# Side-chain swaps in a minibinder against a bacterial response regulator

The target was a bacterial response regulator transcription factor.

Target sequence: MGKTRILLVDDHQVVLGGIKSALEEYPEFSVVAEARDGREGVKKVLQHKPDIVIMDLSLPDLNGVDATMQIKRAVPNTRVIIFTMYSDREYVISLLKAGISGYVLKEDSISDLVLAVQAVRRGGTYFSTTAPKVWQECGKFLERPGRALDGFDSLTLREREVLQLFAEGCSVKDVASKLHLSPKTVETHKYHIMEKLGACSVVELARIAIRKKLIQA

Starting binder sequence: GPSPEEAEAAYEEYKDAAMMLLLWIVRRDVLGLLDLDPDDDEAEALIGAVKDRMMERFGDAAERHERGREGVRAAYEEVHAQLIDLLEELRAQ

All structures and outcomes below were predicted by a model, and none was measured in an experiment.

Trial 1. The swaps were R28Y/H80E. In the binder's first helix, R28 had hydrogen-bonded to the backbone of target I100. In its third, H80 had bonded to the backbone of target T125 and rested against Y126. My guess from the prediction was that the pair weakened binding, so the starting design remained the running best. The model could not place the variant reliably on the target. Disrupted backbone hydrogen bonds were a plausible cause, though the effects of the two swaps could not be separated.

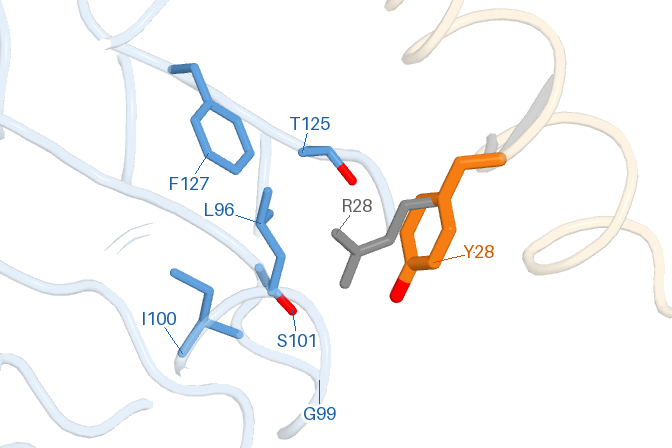
R28Y laid onto the earlier design's pose, with the old side chain gray, the new one orange, and target residues including I100, T125 and F127 blue. Dashes in these pictures mark polar contacts in a single prediction; the text goes by what most predictions agree on, which may be fewer bonds.

Trial 2. E77R reversed a charge in binder helix 3, where the glutamate had sat close to the similarly negative target D112. Per the run, E77R appeared to boost predicted binding, and the variant became the running best. The arginine formed a salt bridge with target D112, so the gain probably came from turning a repulsion into an attraction.

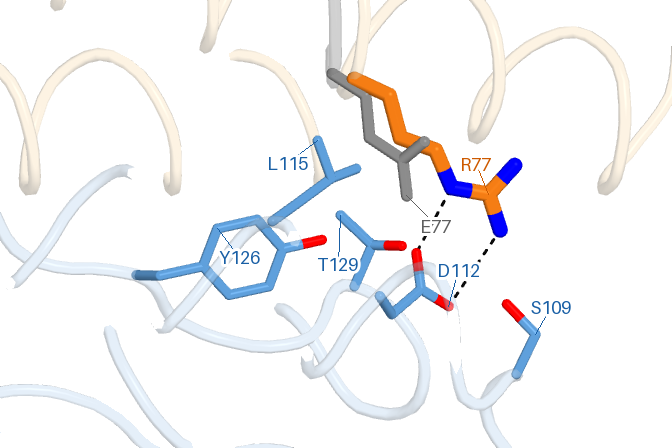
E77R with target S109, D112, L115, Y126 and T129.

Trial 3. R28D changed a helix 1 arginine that, in the running best, only grazed target I100, T125 and F127. Adding R28D to the binder was expected to make binding much weaker, and the swap was dropped. No dependable model of the complex emerged, and the arginine's light contacts did not explain so large a loss. A short, negative side chain may have been costly beside this largely nonpolar patch, and neither aspartate nor the earlier tyrosine offered arginine's flexible reach and positive charge.

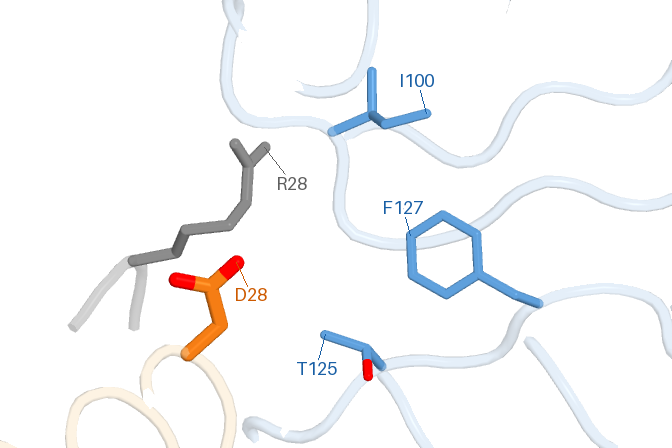
R28D with target I100, T125 and F127.

Trial 4. L33Y/K51R altered binder helices 1 and 2. L33 had lain against target G123, while K51 had leaned on target E195 and made a salt bridge with it. By the model's reckoning, this variant was a far weaker binder than the running best, and neither swap was kept. Its position on the target was too uncertain for new contacts to be read. A rigid ring may have fitted poorly against the target's glycine loop, or the bulkier arginine may have upset the pairing with E195.

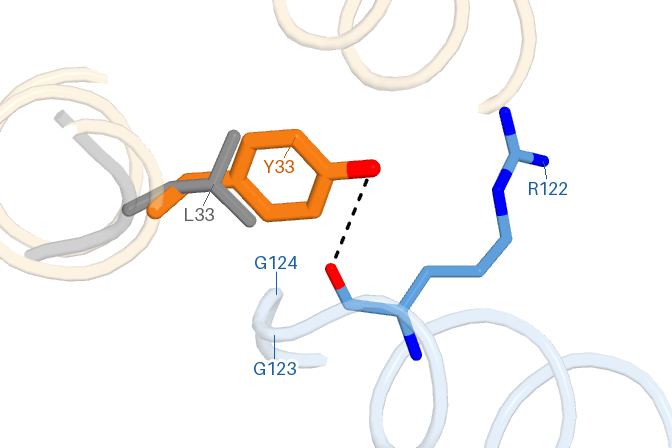
L33Y with target R122, G123 and G124.

Trial 5. The swaps were W24F/H65A. W24, in binder helix 1, had nestled against target L96 and F127, whereas H65, in a binder loop, had no lasting contact with the target. Going by the prediction, my guess was that the pair left binding about unchanged, and the running best stood. F24 still met target L96 and F127 and also reached G139. Elsewhere, binder E13 gained a salt bridge to target K133 and binder R28 settled against F127, while binder R73 lost its bridges to target D108 and D112 and binder Y76 its bond to the F127 backbone. The smaller aromatic ring seemed adequate, with gains and losses perhaps cancelling.

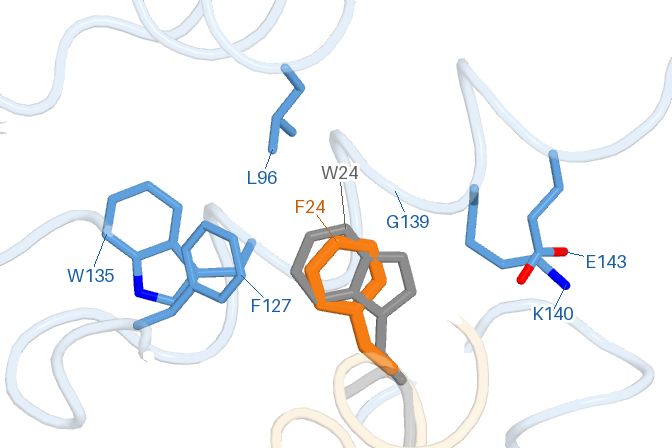
W24F among target residues including L96, F127, W135 and G139.

Trial 6. R91Y replaced an arginine near the end of binder helix 3 that had only brushed target R122. Per the run, R91Y appeared to compromise predicted binding severely, and it was set aside. The model found no convincing placement for the variant. The arginine's marginal contact did not account for the result.

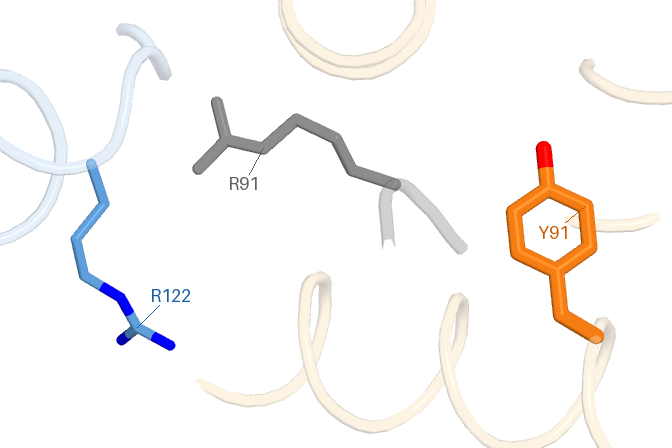
R91Y laid onto the earlier design's pose, beside target R122.

Trial 7. L33M/R73K combined swaps in binder helices 1 and 3. L33 had touched target G123, and R73 had formed salt bridges with target D108 and D112. Adding the pair to the binder was predicted to make binding tighter, and both swaps joined E77R in the running best. M33 lay across target G123 and G124, K73 only skimmed target D108, T129 and T130, and binder R91 gained a hydrogen bond to the backbone of target R122. Flexible methionine may have followed the glycine loop better than leucine or tyrosine could, outweighing the lost salt bridges, but neither swap was tested alone.

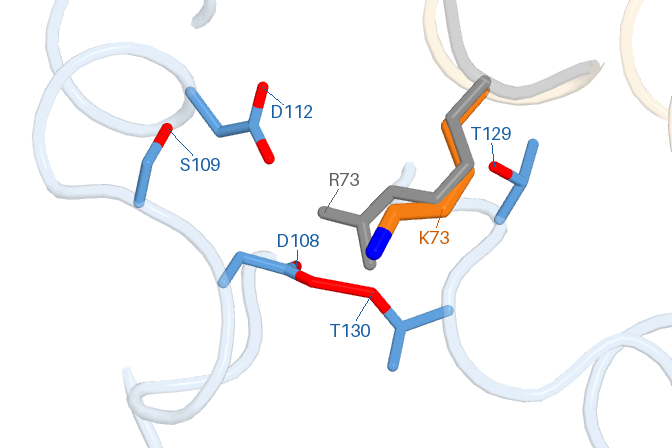
R73K with target D108, S109, D112, T129 and T130.

Trial 8. D29T changed a helix 1 aspartate that had sat against target G124 and T125, hydrogen-bonding to both the backbone and the side chain of T125. By the model's reckoning, the D29T variant was a weaker binder than the running best, and it was not carried forward. Threonine kept the side-chain bond but lost the backbone bond and the close fit. Nearby, binder L23 and W24 drew away from target E195 and F127, W24 met target A199, and binder R27 approached the likewise positive target R144. The carboxylate probably anchored this loop in a way that a hydroxyl could not.

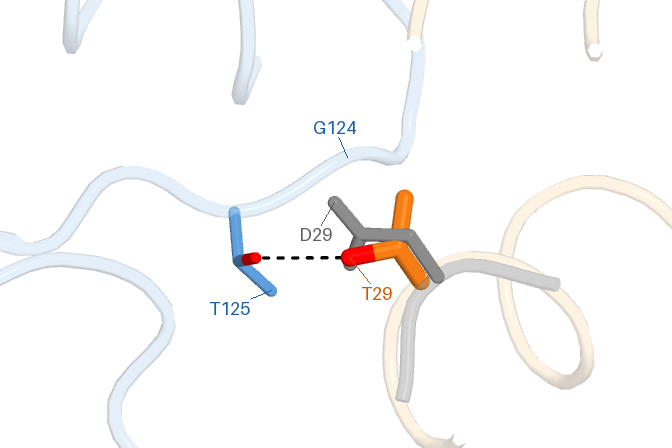
D29T with target G124 and T125.

Trial 9. I25K put a lysine in binder helix 1, where isoleucine had pressed against target F127. My guess from the model was that I25K weakened binding greatly, so the isoleucine stayed. K25 made only glancing contact with target T125, Y126 and F127. Binder D29 also fitted less closely against T125, although binder M33 reached target R122. The likely cost was losing a hydrophobic contact while bringing an unpaired charge into the interface.

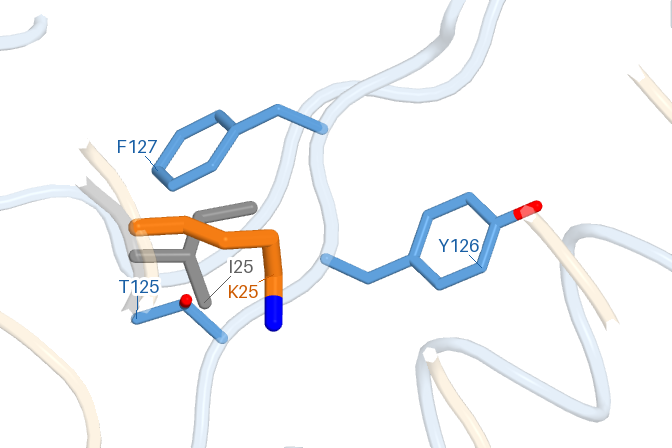
I25K with target T125, Y126 and F127.

Trial 10. W24F/D29S made two swaps in binder helix 1. W24 had contacted target L96 and F127, and D29 had lain against target G124 and T125, bonding to the latter's backbone and side chain. Per the run, the pair appeared to compromise computed binding, and the running best was retained. F24 held on to target F127 but not L96, and S29 kept only the bond to the T125 backbone. Binder I25 and M33 gained contact with target T125 and R122, respectively, while binder M55 lost touch with target T188. Since W24F had been tolerated alongside H65A and D29T had fared poorly alone, serine was the likelier cause, though this trial did not isolate it.

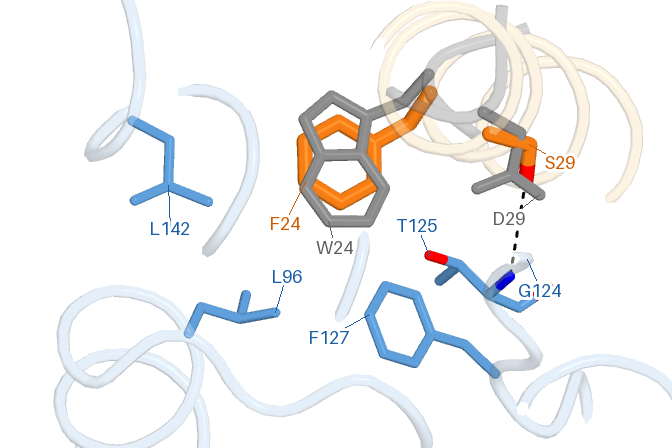
W24F/D29S with target L96, G124, T125, F127 and L142.

Trial 11. E88W replaced a glutamate in binder helix 3 that had rested on target R122 and formed a salt bridge with it. Adding E88W to the binder was expected to make binding tighter, and the variant became the running best. The tryptophan lay against target R122 and M1. A broad aromatic face can stack favorably on arginine, and that may have more than repaid the lost salt bridge, especially with binder D85 available to pair with the charge.

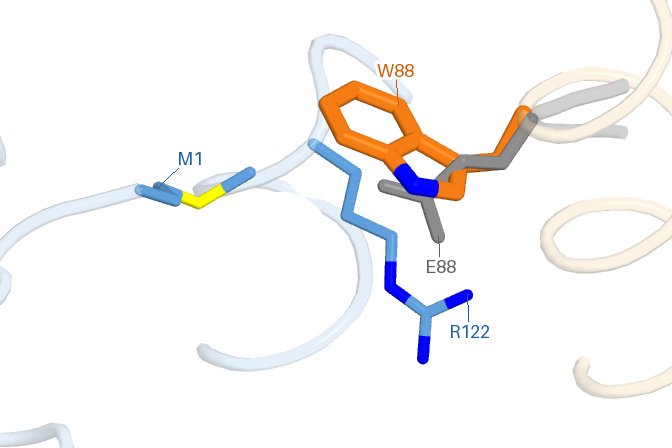
E88W with target M1 and R122.

Trial 12. L23I exchanged a helix 1 leucine, which had leaned on target E195, for its isomer. By the model's reckoning, the L23I variant bound more weakly than the running best, so leucine was kept. I23 still touched target E195, but binder W24 lost its contact with target F127. Binder R27 came against target E143 and R144, and binder R28 bonded to the backbone of target I100. Branching closer to the backbone suits a helix less well, and may have nudged this one away from the aromatic patch.

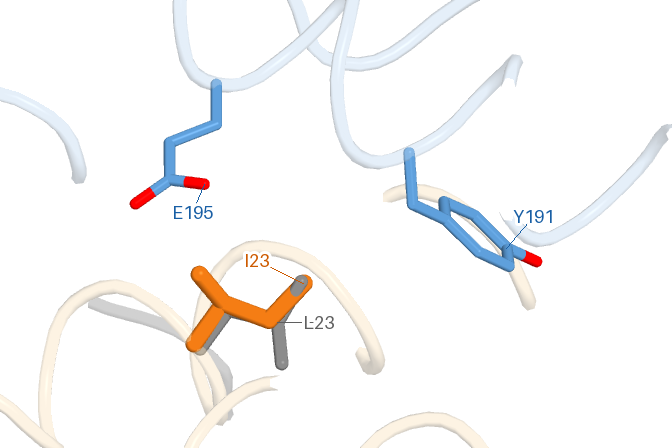
L23I with target Y191 and E195.

Trial 13. E56Q removed a charge from binder helix 2, at a position with no persistent target contact in the running best. My guess from the prediction was that E56Q left binding essentially unchanged, and it was not adopted. The glutamine found no steady partner either, which suggested that this side chain contributed little.

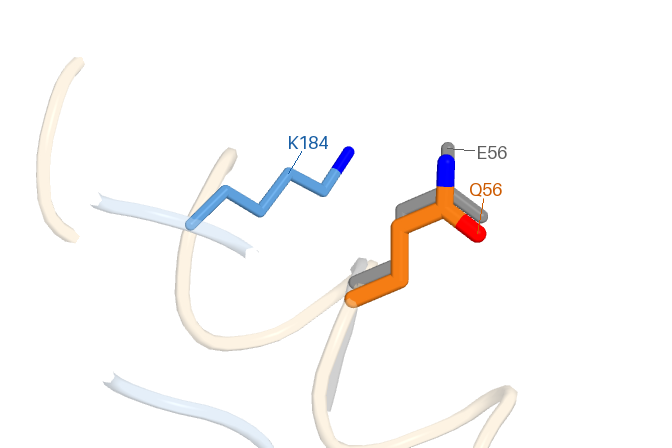
E56Q with target K184.

Trial 14. D16A shortened a residue in binder helix 1. The aspartate had made a salt bridge with target K190, hydrogen-bonded to Y191 and rested against Y191 and M194, all while close to the target's negative E187. Per the run, D16A appeared to be neutral for predicted binding, and the running best kept its aspartate. Alanine scarcely reached target Y191, M194 and C200, while binder R28 gained a bond to the backbone of target I100 and contact with T125. These gains, together with relief from repulsion, may have offset the lost interactions.

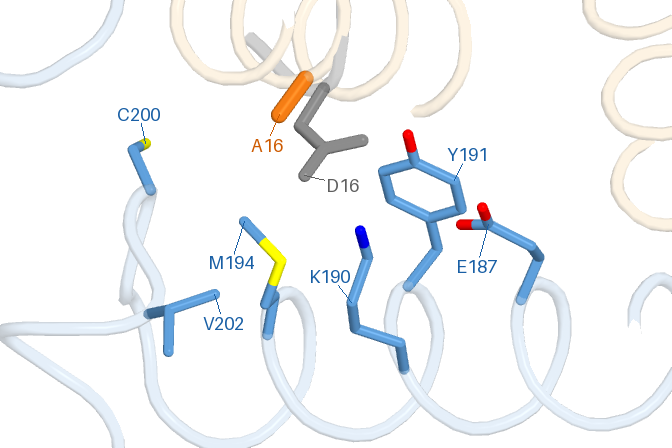
D16A among target residues including E187, K190, Y191 and M194.

Trial 15. A18V enlarged a helix 1 alanine that had only just reached target P132. Adding A18V to the binder was predicted to make binding tighter, and the swap entered the running best. The valine fitted against target T129 and P132. Binder A17 and W24 gained contact with target K133 and Q136, respectively, and binder R69 bonded to the backbone of target T130. The extra methyl groups probably filled a small gap and seated the helix more snugly.

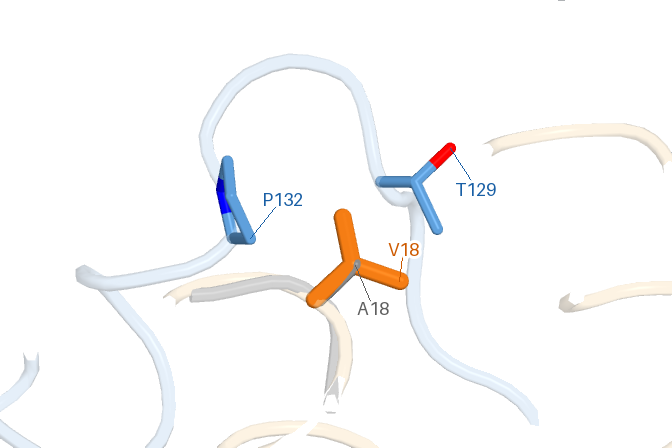
A18V with target T129 and P132.

The best design overall carried A18V/L33M/R73K/E77R/E88W. It was predicted to bind far better than the starting design, with a confidently modelled interface.

Final binder sequence: GPSPEEAEAAYEEYKDAVMMLLLWIVRRDVLGMLDLDPDDDEAEALIGAVKDRMMERFGDAAERHERGREGVKAAYREVHAQLIDLLWELRAQ

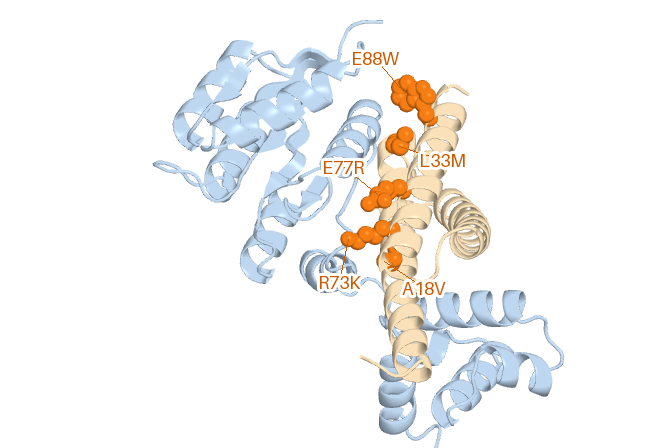
The whole final complex, with the target pale blue, the binder pale orange, and side chains that differ from the start as orange spheres.

Against this target, the predictions favored a nonpolar face on binder helix 1, with V18, L21, an aromatic residue at 24 and I25 covering target F127, T129, P132 and W135. Beside it, binder M19, M20 and L23 lay on the target surface around Y191, M194 and E195. At the target's G123 to T125 loop, the preferred design had aspartate at binder position 29 and histidine at 80 for hydrogen bonds, plus methionine at 33, whose benefit was seen only together with R73K. On helix 3, the predictions favored arginine at 77 opposite target D112 and tryptophan at 88 against target R122. Binder positions 16 and 56 each tolerated losing their charge.

The predictions disfavored lysine at binder position 25, an acid at 28, a small hydroxyl side chain at 29, isoleucine at 23 and, for no evident reason, tyrosine at 91. They also went against R28Y/H80E and L33Y/K51R, which were judged only as pairs.